Q: A helical tyrosine lies amid leucines and a valine on the target, a GGDEF domain-containing protein from unclassified Caudoviricetes. The binder is an antibody Fv, with heavy (HC) and light (LC) chains each numbered sequentially.

Target: MKKLTREELIELVKELSIDWTGAYNRNYKIDLEEYEIVYIDLNDLKEFNDKLGHLEGDVYIQYTVNLIKAHLHPEKDILIRWGGDEFVVISDIAYNLCNTLNIYPELSCGYGKGKTIEEAIVQADSMMYKNKKSKKLRYSKED

Starting design: VH: EVQLQQSGAELVKPGASVKLSCTASGFTFTSYAIHWVKQRPEQGLEWIGRIYPGNGDARYDPKFQGKATITADTSSNSAYLQVSSLTSEDTAVYYCARSLFVWAGMDYWGQGTSVTVSS VL: DIQMTQTTSSLSASLGDRVTISCRASQDIYNMLNWYQQKPDGTVKLLIYYAKYLQSGVPSRFSGSGSGTDYSLTISNLEQEDVATYFCQQNVLLPYTFGGGTKLEIK

The two are predicted to dock like this:
């Protein structure tokens, strides 16, 4: 029986933790002293998706993951799918990344940090919801 | 009917500024980004920048930073492009276009405004 | 900046032909590629978005394909109204950038 080194075990866990979108699933673990994150929620753009008519929900999710990944460093940044429409990015530049990603109408982002990802999410949640509410008001206004 | 109506042709002198308009009708102006695209004679398309009129967020190609200014007025459903310190290289047709989502592209374009910079 | 390359600047074909126009990105653009048609009078229309999805009102003889860095626009059963210049454009990273265009003529 071949024994894997610690580094080999870490790489194997990473490979087994990737879901169909190419993001890590929620069971992916990293042992860091502090997490700086972007907490990301996909905006419900059902009204606008009906205008385009032919996109399936999985295509919308895959498109959005690809949009996020295009802004990430492939070796330093980690993308985790936290729930159905929720993502976490772990990044050394999370605050700046959060501001960058918030320009997209598809995304609502918040920055947070904590000793666990969950603590960082709690901190990020207020900012993420503020941006989500602001985007709803902007896109829902009547003439 | 969706419309992006652009202002008329401009003949301007070097060193001056010009302000072009793009007036939207037939859709909710604050729900879309408005882009500005430049096309020099016999050349391709060049993205200048865009604005989200709903919050006033404007972003530019670095080549146009300081040269171009994009604004919007939600009361008149109009976006504007100001080009300063005009040279012969600014002679072009300028298009406005809208987009809903990043991935959806610029789905409707104005007719273009011709700007000629001449002594 | 992401550079978009259309190596064919001009091409000529006969009515009814099948024509393919190529576009290459300097890096992976994750299928975030659009195709535009500019008629000789200067009017511009979106044909294809997200590499392969046909914009509403565009004839089904237009199709898009590709992934990664290599993309194509195909026009089947070429018609006289298809005389235009065709541009690809990436919309994954600012600044958005266009290919140099491919001018299509009917011989």
């Amino acid at each position: 029986m071949k024994k894997l080194t610690r580094e080999e075990l870490i790489e194997l866990v990473k490979e087994l933790s990737i879901d169909w979108t190419g993001a890590y699933n929620r069971n992916y673990k990293i042992d860091l002293e502090e997490y700086e994150i972007v907490y990301i929620d996909l905006n419900d753009l059902k009204e606008f998706n009906d205008k385009l008519g032919h996109l399936e929900g999985d295509v919308y999710i895959q498109y959005t993951v690809n949009l996020i990944k295009a802004h990430l460093h492939p070796e330093k940044d980690i993308l985790i799918r936290w729930g159905g429409d929720e993502f976490v990015v772990i990044s050394d530049i999370a605050y700046n990344l959060c501001n960058t990603l918030n320009i997209y109408p598809e995304l609502s982002c918040g920055y947070g940090k904590g000793k666990t990802i969950e603590e960082a999410i709690v901190q990020a949640d207020s900012m993420m919801y503020k941006n989500k509410k602001s985007k709803k008001l902007r896109y829902s206004k009547e003439d | 009917e969706v419309q992006l109506q652009q202002s008329g042709a401009e003949l301007v002198k070097p060193g001056a500024s010009v302000k072009l308009s793009c007036t939207a009708s037939g859709f909710t102006f604050t729900s879309y980004a408005i882009h500005w695209v430049k096309q020099r004679p016999e050349q391709g398309l060049e993205w200048i920048g865009r604005i989200y009129p709903g919050n006033g967020d404007a972003r530019y190609d670095p080549k146009f930073q300081g040269k171009a200014t994009i604004t919007a007025d939600t009361s008149s459903n109009s976006a504007y492009l100001q080009v300063s310190s005009l040279t012969s290289e600014d002679t072009a047709v300028y298009y406005c276009a809208r987009s809903l989502f990043v991935w959806a592209g610029m789905d409707y374009w104005g007719q273009g405004t011709s700007v000629t910079v001449s002594s | 900046d992401i550079q978009m390359t259309q190596t064919t600047s001009s091409l000529s074909a006969s009515l009814g032909d099948r024509v393919t126009i190529s576009c290459r990105a300097s890096q992976d653009i994750y299928n975030m590629l659009n195709w535009y048609q500019q008629k000789p009078d200067g009017t511009v229309k979106l044909l294809i978005y997200y590499a392969k999805y046909l914009q509403s009102g565009v004839p089904s003889r237009f199709s898009g394909s590709g992934s990664g860095t290599d993309y194509s626009l195909t026009i089947s059963n070429l018609e006289q109204e298809d005389v235009a210049t065709y541009f690809c454009q990436q919309n994954v990273l600012l600044p958005y950038t266009f290919g140099g265009g491919t001018k299509l003529e009917i011989k």

How does the antibody meet that tyrosine?

A: HC Trp103, LC Met32 and LC Tyr50 surround it, at target position 63. All structures and outcomes here are model predictions, untested by experiment. Each step modifies the parent, the best design so far. Residues without HC or LC are the target's.

Q: What does HC D57M do?

A: HC Asp57, in CDR-H2, only grazes Ile103. Predicted binding is weaker with methionine. No reliable pose emerges, so contacts cannot explain why.

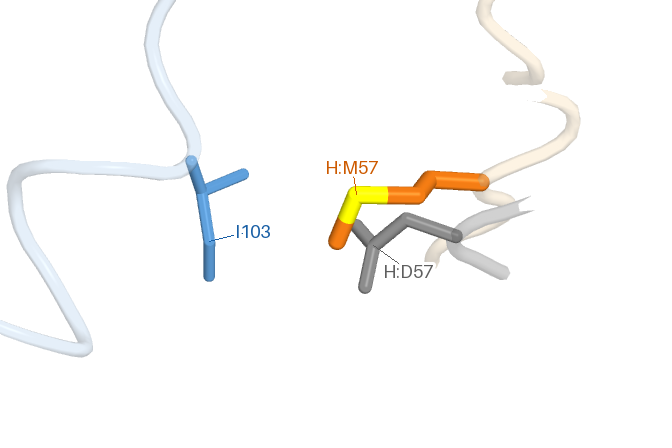
HC D57M near Ile103, with the old side chain gray, the new one orange and target residues blue. The close-ups each come from a single predicted structure, whose polar contacts are dashed; the discussion ignores those that don't recur across predictions.

Q: And LC L93E with LC L94V?

A: In CDR-L3, LC Leu93 rests against Ala70 and His71, while LC Leu94 brushes Ile103. Predicted affinity is essentially unchanged, and the parent stays. Neither replacement keeps a steady contact, but the pose shifts, and new HC hydrogen bonds to Arg138 and Glu142 may compensate.

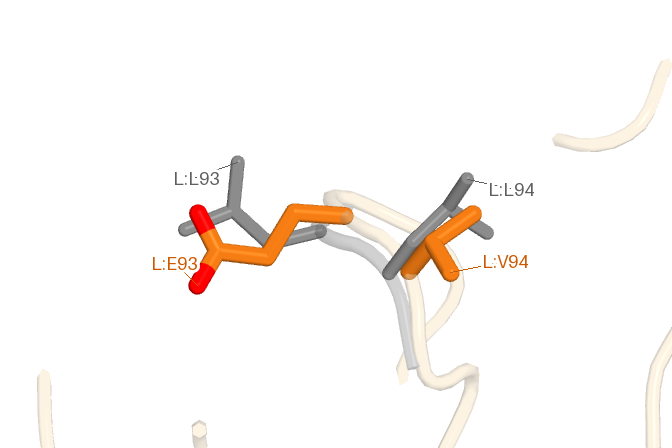
LC L93E and L94V, with the old binder overlaid on the new pose and no target residue close enough to draw.

Q: What about LC M32F?

A: LC Met32, in CDR-L1, lies against Tyr63 and Leu67. The substitution is predicted to stabilize the complex greatly, and this becomes the parent. Phenylalanine keeps those partners and adds Asn66, its rigid ring probably covering the helix face better. Elsewhere, HC Asp107 gains a salt bridge with Lys51.

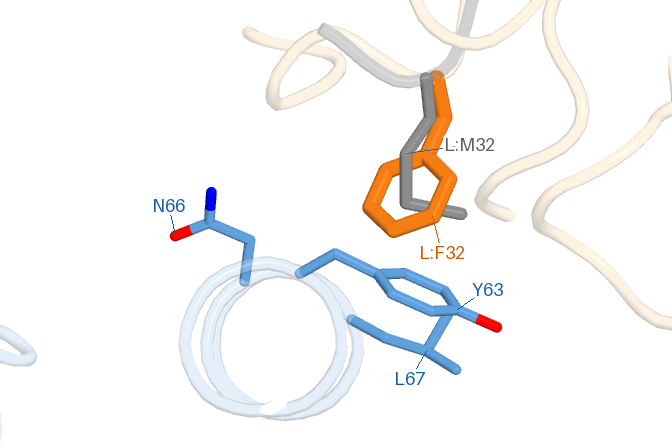
LC M32F beside Tyr63, Asn66 and Leu67.

Q: How does LC V92M fare?

A: The backbone of LC Val92, in CDR-L3, hydrogen-bonds to Tyr104. The variant is expected to be a weaker binder. That bond disappears, and methionine contacts Ala70 while LC Tyr30 loses it, suggesting that the longer side chain crowds its neighbor.

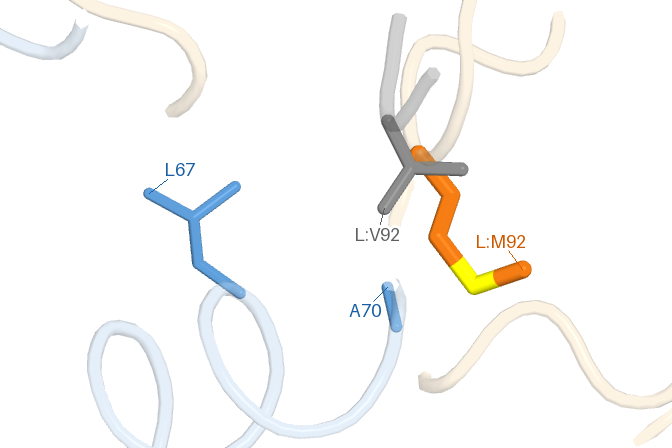
LC V92M near Leu67 and Ala70.

Q: Suppose HC Y32R comes with LC F32I?

A: HC Tyr32, in CDR-H1, has no lasting contact; LC Phe32 covers Tyr63, Asn66 and Leu67. Together the substitutions are predicted to be damaging. Arginine forms a salt bridge with Asp143, but isoleucine misses Leu67. Lost packing may outweigh the charge pair, though their effects are not separated.

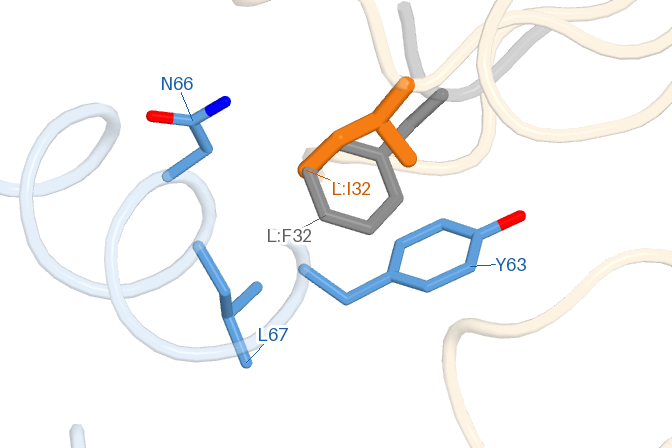
LC F32I beside Tyr63, Asn66 and Leu67.

Q: What happens with LC Y30S?

A: LC Tyr30, in CDR-L1, spans Asn66, Lys69 and Ala70. Predicted affinity is far lower. Serine holds none of them, presumably being too small to replace a ring lying along the helix.

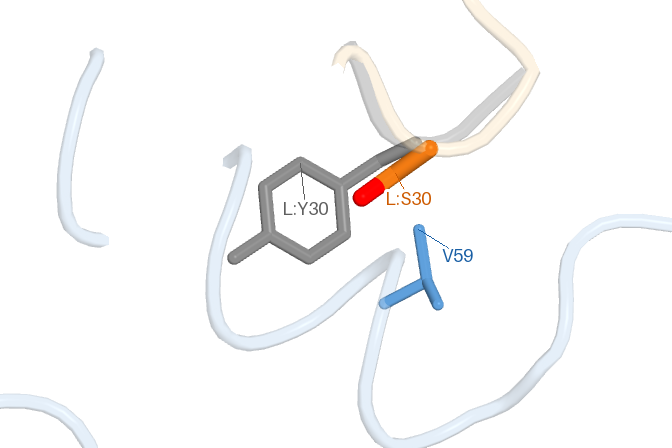
LC Y30S and Val59, with the old binder overlaid on the new pose.

Q: And HC Y32W alone?

A: HC Tyr32 has no steady partner in the parent. Tryptophan is predicted to be tolerated, without real gain, and is not kept. It finds no partner either, so the extra ring area apparently goes unused.

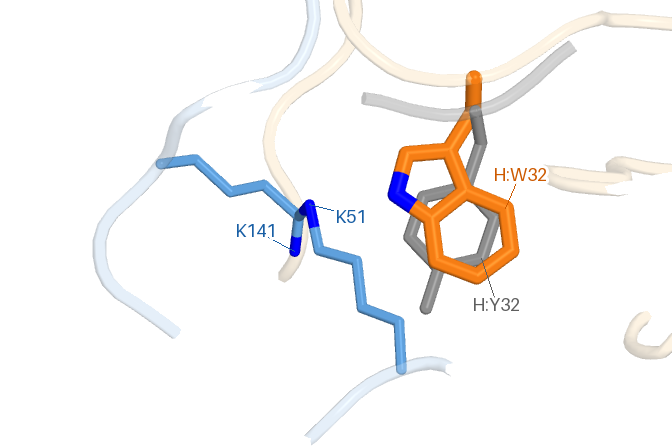
HC Y32W near Lys51 and Lys141.

Q: Where does HC Y52L lead?

A: HC Tyr52, in CDR-H2, leans on Pro105 and Tyr139. This step is predicted to destabilize the complex severely. Leucine keeps Pro105 but trades Tyr139 for Arg138, the pose shifts, and HC Phe101 loses Pro105. The flat ring may help seat the HC against this target loop.

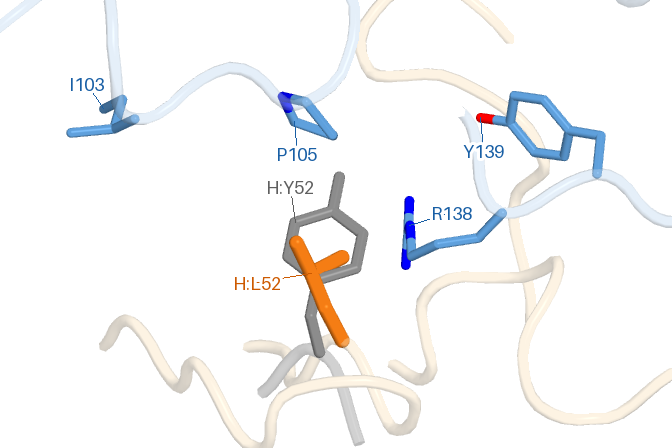
HC Y52L among Ile103, Pro105, Arg138 and Tyr139.

Q: What of LC Y53I plus LC L93Q?

A: LC Tyr53, in CDR-L2, skims Val59, and LC Leu93 touches His71. Predicted binding is much weaker. Isoleucine reaches Tyr63 and glutamine hydrogen-bonds to the Ala70 backbone, but LC Phe32 loses Tyr63 and HC Trp103 loses Val59. Disturbed central packing is a plausible cause, attributable to neither substitution alone.

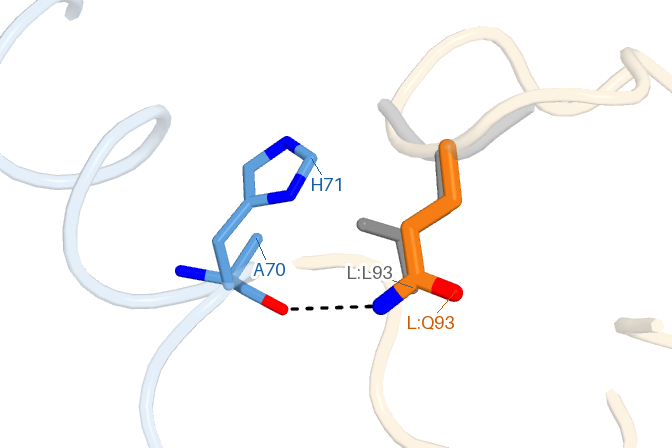
LC L93Q beside Ala70 and His71.

Q: How do HC S31V and HC A104K turn out?

A: HC Ser31, in CDR-H1, lightly touches Tyr139 and Ser140; HC Ala104, in CDR-H3, has no stable contact. The pair is predicted to be advantageous and enters the parent. Valine settles against Tyr139, while lysine lies along Leu52 and hydrogen-bonds to the Lys51 backbone. Lysine's long stem and polar tip may suit the edge of a hydrophobic patch, but either substitution could be responsible.

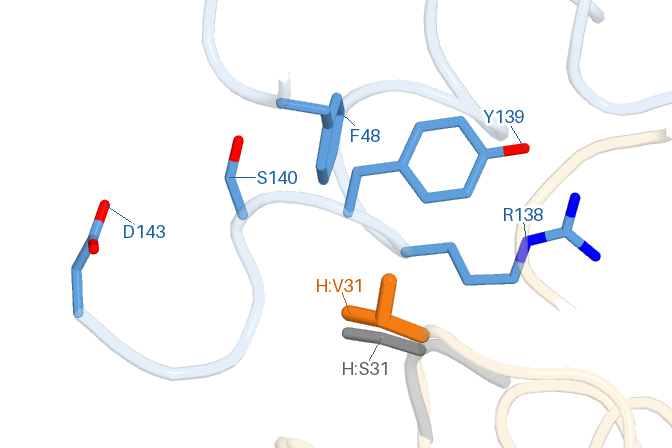
HC S31V near Phe48, Arg138, Tyr139, Ser140 and Asp143.

Q: What follows from HC W103F?

A: HC Trp103, in CDR-H3, contacts Leu52, Leu55, Val59 and Tyr63, and hydrogen-bonds to the Leu52 backbone. Predicted affinity is about the same, so tryptophan stays. Phenylalanine gives up the bond and Val59 but keeps the rest, suggesting that aromatic packing matters more here than the bond.

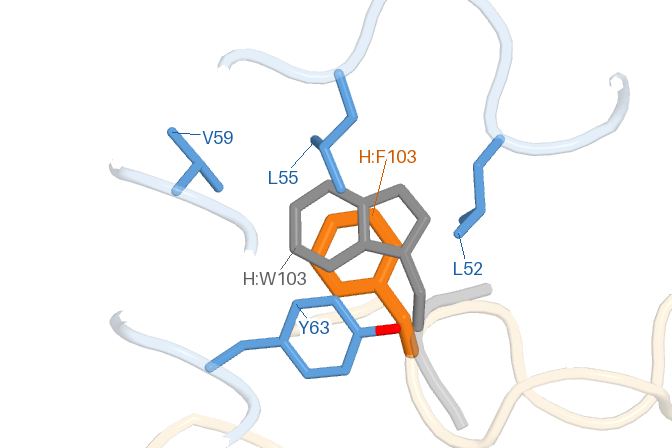
HC W103F among Leu52, Leu55, Val59 and Tyr63.

Q: And LC Y30H?

A: LC Tyr30 still covers Asn66, Lys69 and Ala70. Histidine is expected to make a weaker binder. It retains Asn66 and Ala70 but not Lys69; a smaller, more polar ring probably replaces tyrosine's surface only partly.

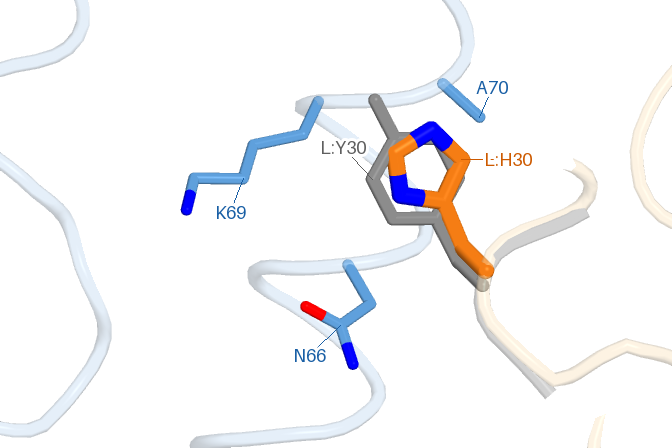
LC Y30H beside Asn66, Lys69 and Ala70.

Q: What about HC V31S with HC L100Y?

A: HC Val31 touches Tyr139, and HC Leu100, in CDR-H3, sits against Phe48 and Lys51. Predicted binding is stronger, and both are carried forward. The restored serine keeps Tyr139 and hydrogen-bonds to the Arg138 backbone. Tyrosine extends its position's contacts to Leu52 and Tyr139, also bonding to the latter's backbone. It plausibly bridges two target helices, although the credit cannot be divided.

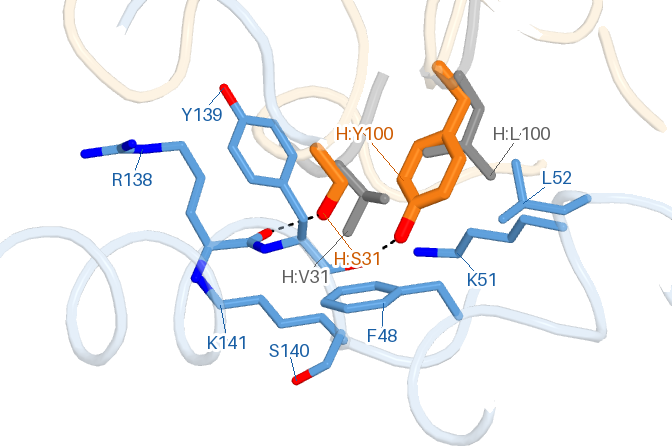
HC L100Y and V31S among Phe48, Lys51, Leu52 and Arg138 through Lys141.

Q: How do LC Y30R and LC L93K fare?

A: LC Tyr30 lies on Asn66 and Ala70, and LC Leu93 on His71. They are predicted to be highly damaging together. Neither new residue holds a contact. Flexible, positively charged side chains may fit poorly near Lys69, though neither is assessed alone.

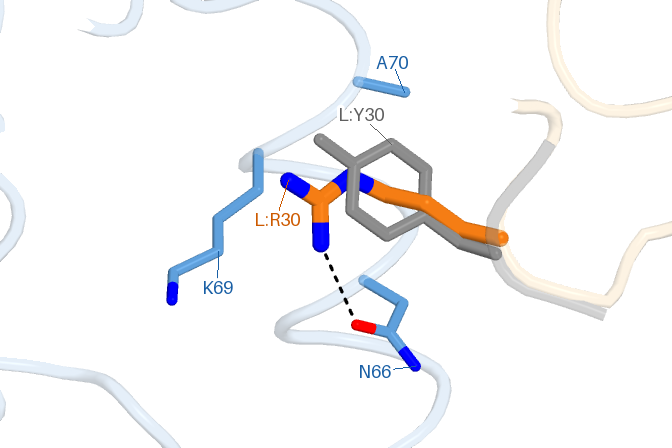
LC Y30R near Asn66, Lys69 and Ala70.

Q: And HC F101Y with LC Y30H?

A: HC Phe101, in CDR-H3, nestles among Phe48, Leu52, Pro105 and Glu106; LC Tyr30 meets Asn66 and Ala70. Predicted affinity is lower. Both replacements keep those partners and the new tyrosine adds Tyr139, so contacts do not explain the decline. LC Y30H alone is unfavorable in an earlier parent, leaving the effect of HC F101Y uncertain.

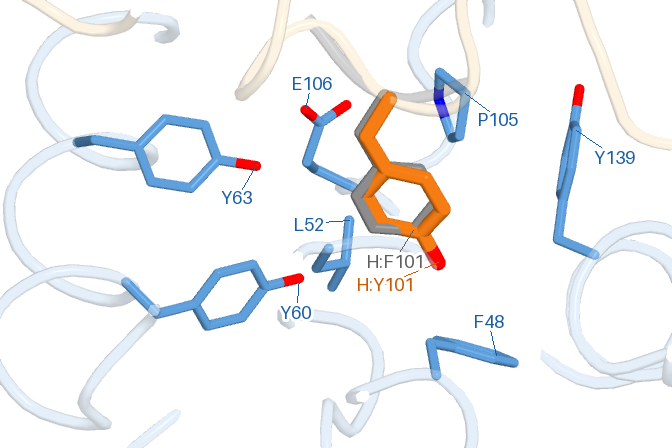
HC F101Y among Phe48, Leu52, Tyr60, Tyr63, Pro105, Glu106 and Tyr139.

Q: Which design is best overall?

A: The one carrying LC M32F, HC A104K and HC L100Y, with HC Ser31 restored. Its modelled interface is confident, and it is expected to be a far stronger binder than the start.

Final design: VH: EVQLQQSGAELVKPGASVKLSCTASGFTFTSYAIHWVKQRPEQGLEWIGRIYPGNGDARYDPKFQGKATITADTSSNSAYLQVSSLTSEDTAVYYCARSYFVWKGMDYWGQGTSVTVSS VL: DIQMTQTTSSLSASLGDRVTISCRASQDIYNFLNWYQQKPDGTVKLLIYYAKYLQSGVPSRFSGSGSGTDYSLTISNLEQEDVATYFCQQNVLLPYTFGGGTKLEIK

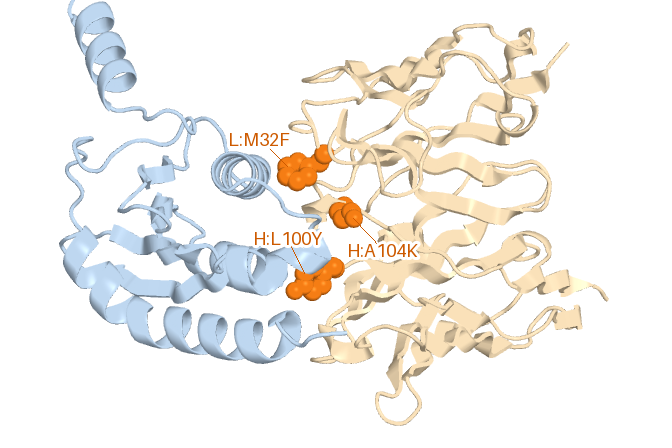
The final complex, with the target pale blue, the binder pale orange and side chains differing from the start as orange spheres.

Q: What does this target want from a binder?

A: The predictions favor aromatic coverage. On the helix from Tyr63 to Ala70, that means phenylalanine at LC 32, the clearest single gain, and tyrosine at LC 30. The patch around Leu52 and Tyr63 accepts tryptophan or phenylalanine at HC 103, while HC Phe101 and HC Tyr52 cover Pro105.

HC Tyr100 and HC Ser31, favored as a pair, combine packing with backbone hydrogen bonds around Tyr139, and HC Thr28 and HC Tyr32 bond to the acidic tail. HC Lys104 also comes from a pair and ends without a steady contact, so its value is less certain.

The predictions argue against shrinking the rings at LC 30 and HC 52, against methionine at HC 57 or LC 92, and against trading established packing for a lone salt bridge or hydrogen bond.